# Substitutions in a minibinder against a bacterial ABM domain-containing protein

The target was a bacterial ABM domain-containing protein.

Target sequence: MVGGLKVILVKAGHEQEFERLFGELRETMREREPGCLLYALLRSQTNSRSYIVQEQYRDQASLDAHETSEHGKIYFPKIRAVLESITVEYFDVVIS

Starting minibinder sequence: GLERAIRGINEAYRKQDRLRRAGEPPEVVAANFAVDAHRLIRDYLTRAGASRETIGQARQFYHDVQAITDLDELHRLVLENLDRLTQ

Computed backbone of the complex, before any changes:
């Protein structure tokens, strides 16, 4: 089982567009990525442009499929276009 | 093996360069190149029996370069990273 964390800063004024795009991506993932166990968007309580994405995948193959998905090719560039910054790291799930 | 992966990366670059010249947005061409290069590198490293750490480093690099929209810079960084991973 693979965990992931994205730390995101959205371009000023693009917060609603980002949330809309993320919601569309997440809904598509619900239909097409059965190996995605968690894909949650959290907004900072103190900086409205700061977000975290919490991710969990059944296995490495599920994460690989996410990264190379056809819906990702549509949504990932659109989402990146509204970001000021993003960092991403993936983890082995040790205890859950 | 490695020569095939490099050829594949260069072909992916040329495809996106053609689309850029045809007016595709820089962020779209860079993103499409990055994901194709990542798939080629992951597939090569897996077939070559690379360590889990090396495959994880390739994944981390892919995510680290997501903000880059300069296709030419991205092409260079991808090839440099592949060279590092195969040292």
């Amino acid at each position: 089982m693979v965990g992931g964390l994205k730390v995101i800063l959205v371009k000023a004024g693009h917060e609603q567009e980002f949330e809309r795009l993320f919601g569309e991506l997440r809904e598509t993932m619900r239909e097409r990525e059965p190996g995605c166990l968690l894909y949650a968007l959290l907004r900072s309580q103190t900086n409205s442009r700061s977000y975290i994405v919490q991710e969990q995948y059944r296995d490495q193959a599920s994460l690989d499929a996410h990264e190379t998905s056809e819906h990702g090719k549509i949504y990932f560039p659109k989402i990146r276009a509204v970001l000021e910054s993003i960092t991403v790291e993936y983890f082995d799930v040790v205890i859950s | 093996g490695l020569e095939r992966a490099i050829r594949g990366i260069n072909e992916a670059y040329r495809k996106q360069d053609r689309l850029r010249r045809a007016g595709e947005p820089p962020e779209v061409v860079a993103a499409n190149f990055a994901v194709d290069a990542h798939r080629l590198i992951r597939d090569y490293l897996t077939r070559a029996g690379a360590s889990r750490e090396t495959i994880g480093q390739a994944r981390q690099f892919y995510h680290d370069v997501q903000a880059i929209t300069d296709l030419d810079e991205l092409h260079r960084l991808v090839l440099e990273n592949l060279d590092r991973l195969t040292q």

All structures and effects on binding described here were predicted by a model, and none was measured.

## Round 1: H to E at position 38

Changing H to E at position 38, in the binder's second helix, was predicted to weaken binding. The substitution added a negative charge, but the model could not place either this variant or the starting design reliably on the target, so no contact explained the result. The starting design remained the running best.

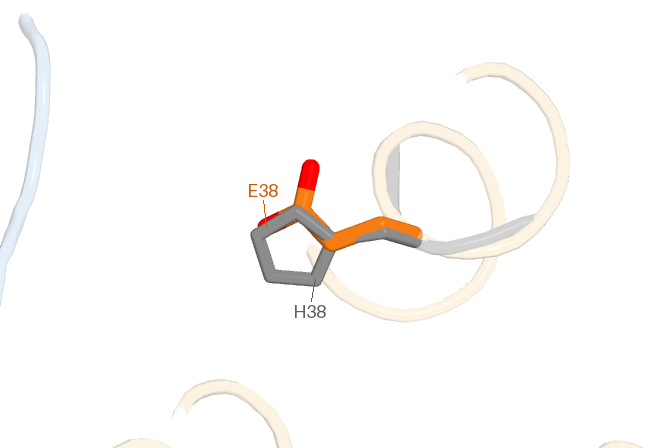
H to E at binder position 38, with the old binder overlaid on the new pose and no target residue near enough to draw; close-ups show old side chains in gray, new ones in orange and target residues in blue. Each close-up shows one of several predicted models, with close polar atoms joined by dashes; only those that persist from model to model count as bonds in the text.

## Round 2: R to Q at position 42

R to Q at position 42, one turn along the same helix, was predicted to be harmless. A positive side chain became neutral, but the binding mode was uncertain before and after. The substitution was not kept.

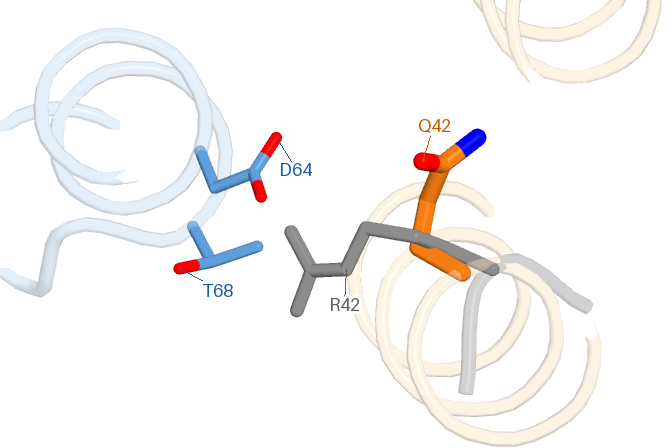
R to Q at binder position 42, with target D64 and T68.

## Round 3: Q to H at position 60

In the binder's third helix, Q to H at position 60 left predicted binding about the same. Exchanging an amide for an imidazole ring brought the model no closer to a definite placement, and glutamine stayed.

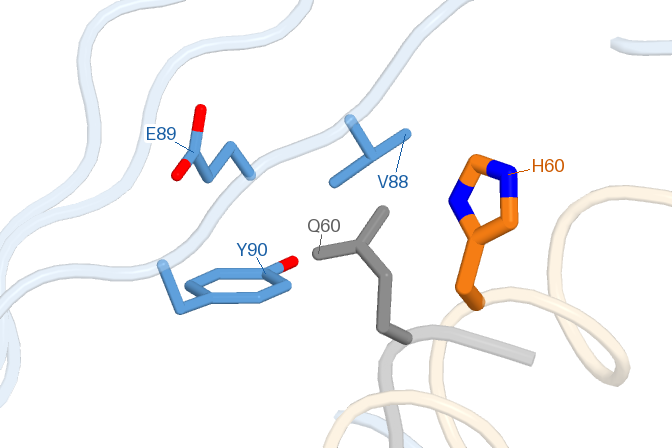
Q to H at binder position 60, with target V88, E89 and Y90.

## Round 4: P to D at position 25

P to D at position 25, in a binder loop, was computed to be neutral. Aspartate allows more backbone freedom than proline and carries a charge, but neither version had a dependable interface. The running best was unchanged.

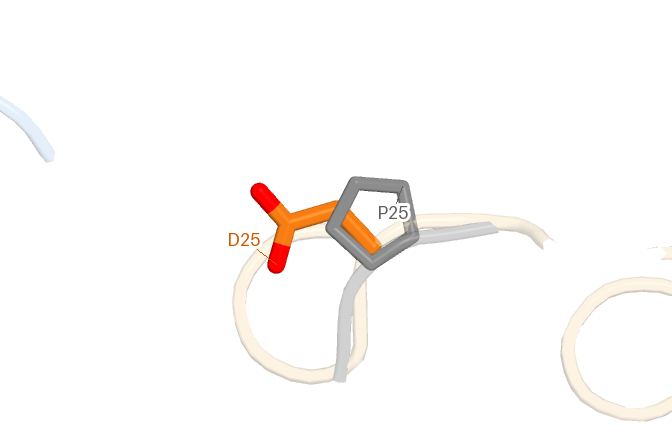
P to D at binder position 25, with the old binder overlaid on the new pose and no target residue near enough to draw.

## Round 5: R to N at position 59

With R to N at position 59, in the third helix, the design was less likely to bind, by the model. Asparagine is shorter, uncharged and less suited to helices, but with both placements in doubt the cause could not be traced. It was discarded.

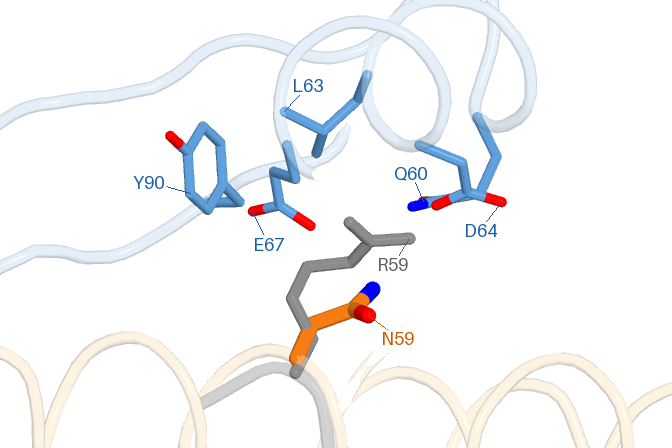
R to N at binder position 59, with target Q60, L63, D64, E67 and Y90.

## Round 6: A to R at position 31

A to R at position 31, in the second helix, was predicted to strengthen binding greatly. For the first time the model settled on a binding mode, with binder R31 resting against target P77. Arginine's long stem can reach a surface that alanine's methyl group cannot, which may have helped, although this contact alone hardly explained so large a gain. The variant became the running best.

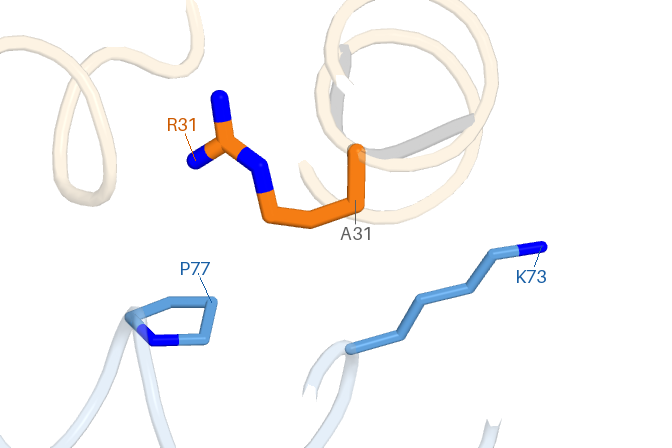
A to R at binder position 31, with target K73 and P77 and the old binder overlaid on the new pose.

## Round 7: R to N at position 39

R to N at position 39, also in the second helix, was computed to be highly unfavorable. Binder R39 had lain against target T68, and with asparagine the whole placement became uncertain. The loss of charge or asparagine's poor fit to a helix may have contributed, since the T68 contact seemed too modest to be the full explanation. R39 was retained.

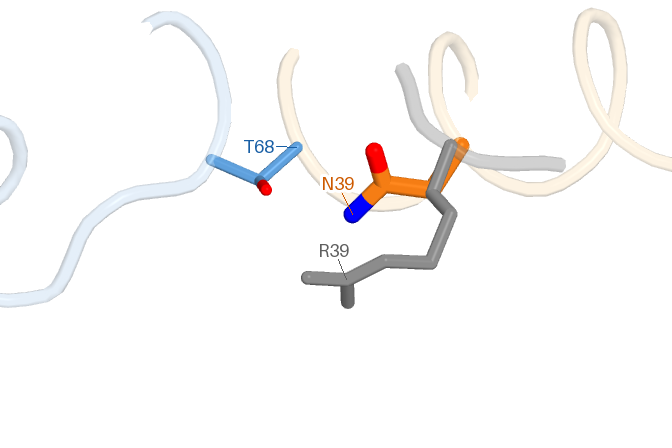
R to N at binder position 39, with target T68.

## Round 8: H to N at position 38 and Q to R at position 60

Together, H to N at position 38 and Q to R at position 60 gave what was expected to be a much weaker binder. In the running best, binder H38 had touched and hydrogen-bonded to target E67, while binder Q60 had hydrogen-bonded to the backbone of target strand residues I86 and V88. The variant had no reliable binding mode. Either substitution could have disrupted a polar anchor, and both were dropped.

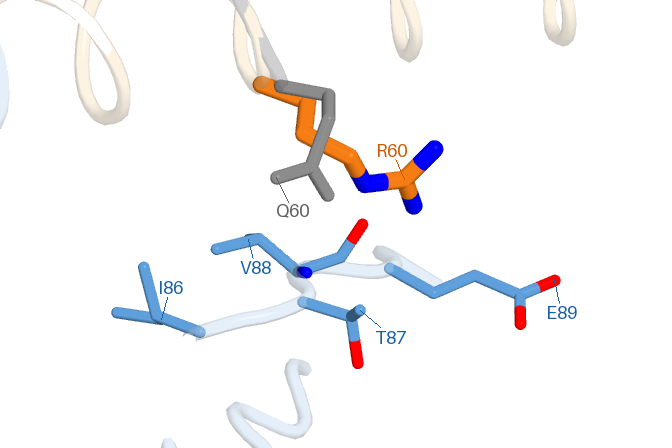
Q to R at binder position 60, with target I86, T87, V88 and E89 and the variant overlaid on the earlier design's pose.

## Round 9: L to F at position 79

L to F at position 79, in the binder's fourth helix, was predicted to be harmful. Neither side chain made lasting contact with the target. Elsewhere, binder Q60 gained contact with target T87, but binder H38 lost its packing against target E67 and binder R42 lost its hydrogen bond to the backbone of target D64. The larger ring may have shifted the binder's helices and disturbed the interface indirectly. Leucine stayed.

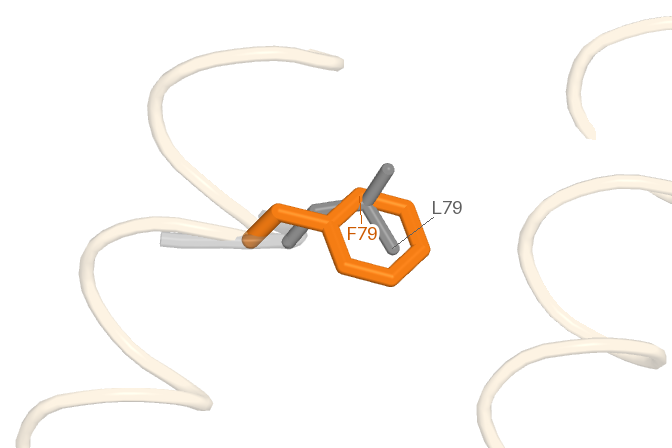
L to F at binder position 79, with no target residue near enough to draw.

## Round 10: R to V at position 31 and R to H at position 42

The pairing of R to V at position 31 with R to H at position 42 made the design far less likely to bind, by the model. Binder R31 had met target P77. Binder R42 had formed salt bridges with target D64 and E67, also touching D64 and hydrogen-bonding to its backbone. With the replacements, the model could no longer dock the binder with confidence. Histidine, shorter and mostly uncharged, was probably a poor partner for the acidic patch, but its effect could not be separated from valine's. Neither was kept.

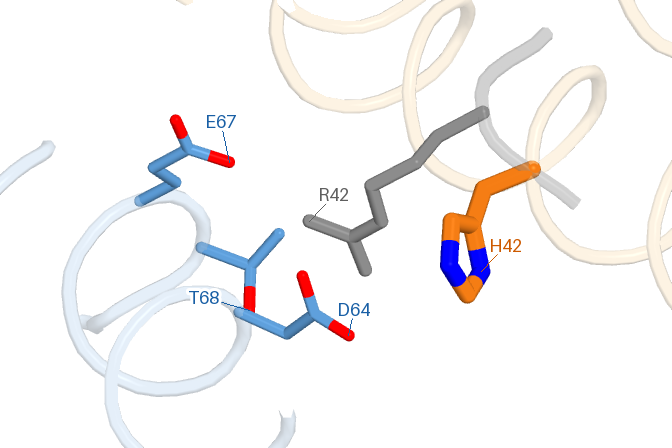
R to H at binder position 42, with target D64, E67 and T68.

## Round 11: R to A at position 31 and N to A at position 32

R to A at position 31, combined with N to A at position 32, was predicted to weaken binding severely. Binder R31 had touched target P77, and binder N32 had hydrogen-bonded to target K73. The double alanine variant had no well-defined placement. Because the starting design, with A31, had also lacked one, the reversion may have been sufficient, leaving the value of N32 unresolved. The running best stood.

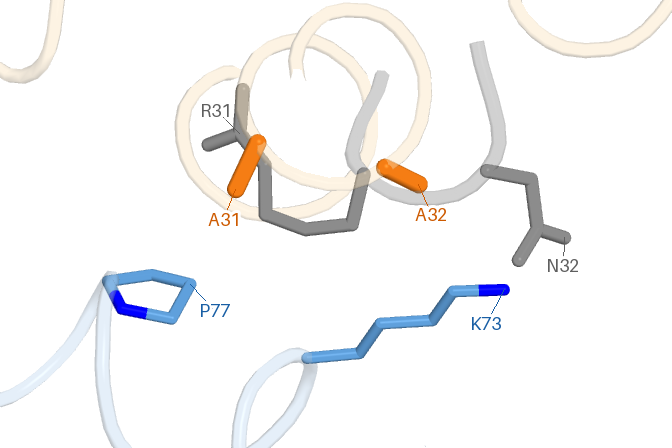
R to A at binder position 31 and N to A at position 32, with target K73 and P77.

## Round 12: H to W at position 63

H to W at position 63, in the third helix, produced what was expected to be a much stronger binder. Binder H63 had packed against target V88 and made a backbone hydrogen bond to target R80. W63 preserved these contacts and also reached target K6, F76 and I86. Its broad indole ring probably filled this largely hydrophobic site between helix and strands better than the smaller, more polar histidine. This variant, carrying R31 and W63, became the running best.

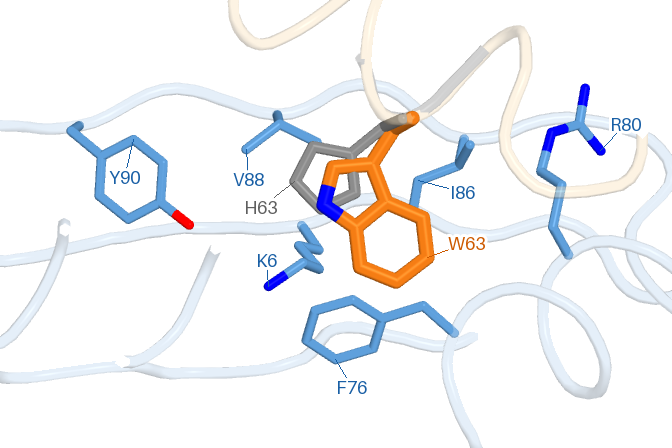
H to W at binder position 63, with target K6, F76, R80, I86, V88 and Y90.

## Round 13: R to H at position 39 and Q to M at position 60

R to H at position 39 with Q to M at position 60 was computed to be strongly unfavorable. Binder H39 did not sustain arginine's contact with target T68. Binder M60 lay against target T87 and V88 but lacked glutamine's hydrogen bonds to the I86 and V88 backbone. Nonpolar contact may have been a poor exchange for those bonds, although either substitution could have caused the decline. Both were rejected.

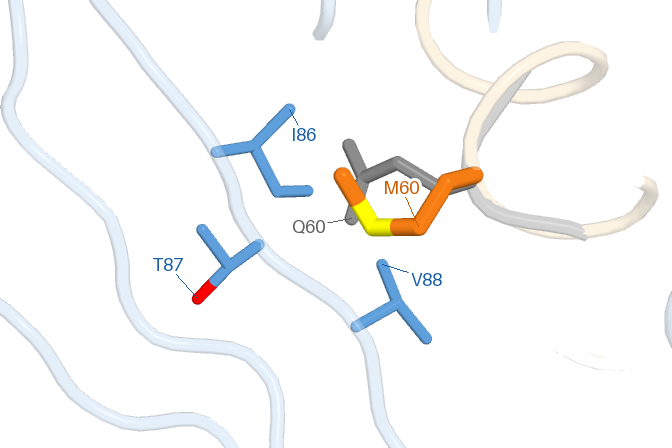
Q to M at binder position 60, with target I86, T87 and V88.

## Round 14: Q to D at position 60

On its own, Q to D at position 60 was predicted to be very harmful. The hydrogen bonds to the backbone of target I86 and V88 disappeared, and binder D60 found no lasting partner. Binder H38 also lost packing with target E67, binder R59 its salt bridge with target D64, and binder W63 its contact with target V88.

Glutamine's amide can both donate and accept hydrogen bonds, which suits an exposed strand edge, whereas aspartate is shorter and normally only accepts. Binder Q60 therefore appeared to hold the interface in register and was retained. Histidine's neutral result in round 3 had come before there was a settled interface to disturb.

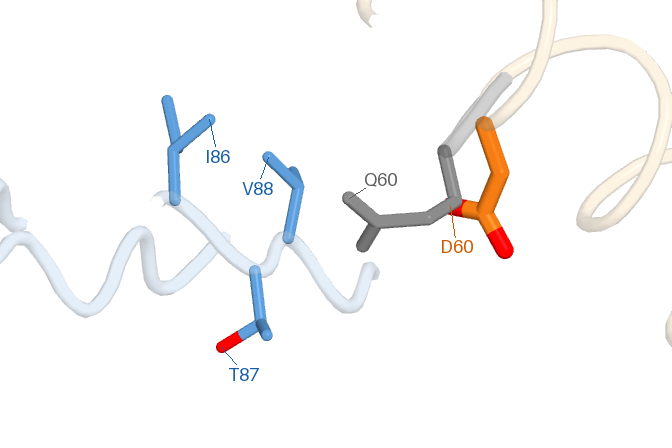
Q to D at binder position 60, with target I86, T87 and V88.

## Round 15: R to K at position 31 and H to R at position 38

R to K at position 31 and H to R at position 38 were jointly predicted to weaken binding. In the running best, binder R31 touched target K73 and P77 and hydrogen-bonded to the K73 backbone. K31 kept only the K73 interactions. Binder R38 replaced histidine's hydrogen bond and packing at target E67 with a salt bridge.

Binder R39 gained a hydrogen bond to the backbone of target T68, but binder R59 lost its salt bridge with target D64 and its packing against E67. The added arginine may have crowded an acidic patch that already had partners, though its role was not isolated. The pair was set aside.

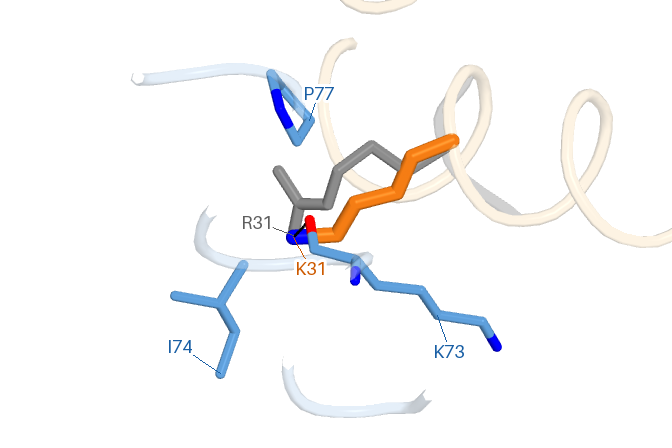
R to K at binder position 31, with target K73, I74 and P77.

## Round 16: R to W at position 31 and A to R at position 67

With R to W at position 31 and A to R at position 67, the design was expected to be a far weaker binder. Binder W31 still met target P77 but lost arginine's packing and backbone hydrogen bond at target K73. In a binder loop, A67 had sat against target R80 and A81, which R67 only grazed. A long, positive side chain may have fitted badly beside target R80, but either change could have been responsible. Neither was carried forward.

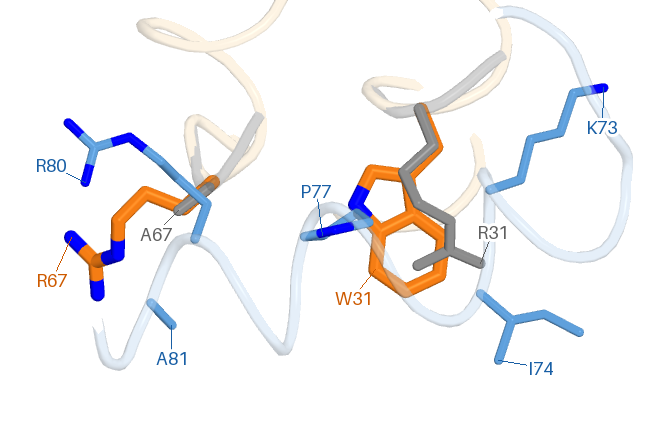
R to W at binder position 31 and A to R at position 67, with target K73, I74, P77, R80 and A81.

## Round 17: T to R at position 46

T to R at position 46, in the second helix, made little difference to predicted binding. Binder T46 had no persistent target contact, whereas R46 touched target Q60 and formed a salt bridge with target D64. The new bridge may have added little because D64 was already paired with binder arginines. The running best kept threonine.

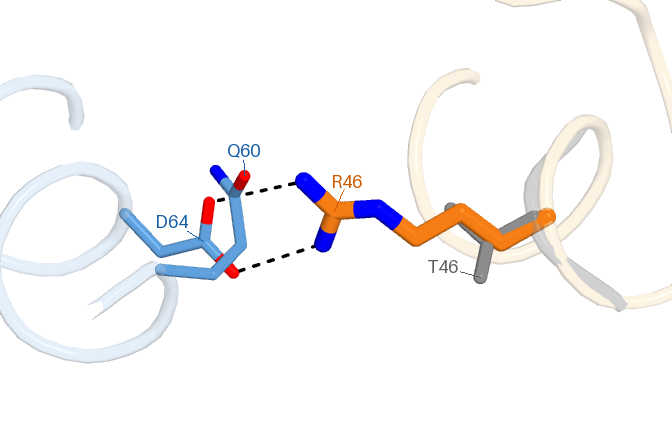
T to R at binder position 46, with target Q60 and D64.

## Round 18: N to E at position 32 and R to Q at position 39

N to E at position 32 alongside R to Q at position 39 was predicted to be harmless. Binder E32 replaced asparagine's hydrogen bond to target K73 with a salt bridge and packing, but also came near the like charge of target E70. Binder Q39 only brushed target T68, against which arginine had rested. Gains and losses may have cancelled, and arginine at position 39 was evidently dispensable in this combination. The pair was not adopted.

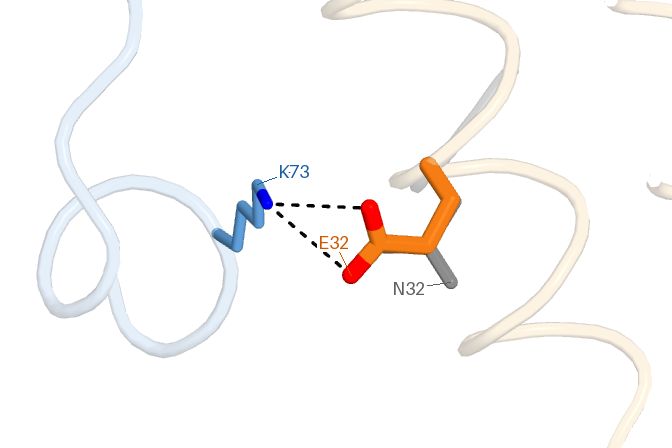
N to E at binder position 32, with target K73.

## Round 19: A to R at position 34 and V to A at position 35

A to R at position 34 and V to A at position 35, neighbors in the second helix, were together predicted to be helpful. Binder A34 had made no sustained contact, and R34 only skimmed target P77. Binder A35 touched target T68 and K73, as valine had.

The clearer changes lay elsewhere. Binder Y62 gained contact with target F76, and binder W63 with target I79 and R80, while binder R31 lost contact with target P77. The smaller side chain at position 35 may have let the binder settle more snugly, but neither substitution was tested alone. Both were kept in the new running best.

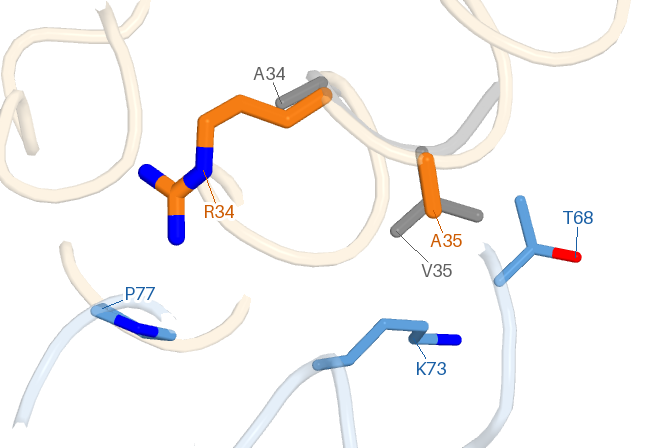
A to R at binder position 34 and V to A at position 35, with target T68, K73 and P77.

## The final design and what the predictions favored

The best design overall came from round 19 and carried A to R at position 31, A to R at position 34, V to A at position 35 and H to W at position 63. It had a confidently modelled interface and was expected to be a much stronger binder than the starting design.

Final sequence: GLERAIRGINEAYRKQDRLRRAGEPPEVVARNFRADAHRLIRDYLTRAGASRETIGQARQFYWDVQAITDLDELHRLVLENLDRLTQ

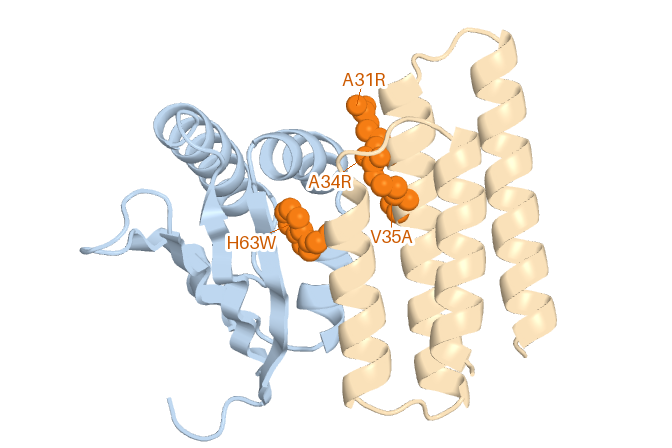
The whole final complex, with the target in pale blue, the binder in pale orange and the side chains that differ from the start as orange spheres.

The predictions favored a large aromatic side chain at binder position 63, where tryptophan contacted target K6, F76, I79, R80, I86 and V88. Binder Y62 and Q66 extended the packing around target F76, and the small binder A67 lay against target R80. Beside this patch, the model preferred glutamine at binder position 60, hydrogen-bonded to the backbone of target I86 and V88.

The acidic target residues D64 and E67 were matched by long, positive side chains at binder positions 42 and 59, with binder H38 and Y62 adding hydrogen bonds at E67. Binder R52 paired with target D92, although that position was never varied. Around target K73, the favored arrangement was arginine at binder position 31, a hydrogen-bonding partner at 32 and alanine at 35, the last supported only in combination with binder R34.

The predictions argued against aspartate at binder position 60, glutamate at 38, asparagine at 39 or 59, and phenylalanine at 79. Every variant that gave up binder R31 also fared worse, though each carried a second substitution. An extra salt bridge to the acidic patch brought no computed gain, whereas fuller packing around target F76 did accompany stronger predicted binding.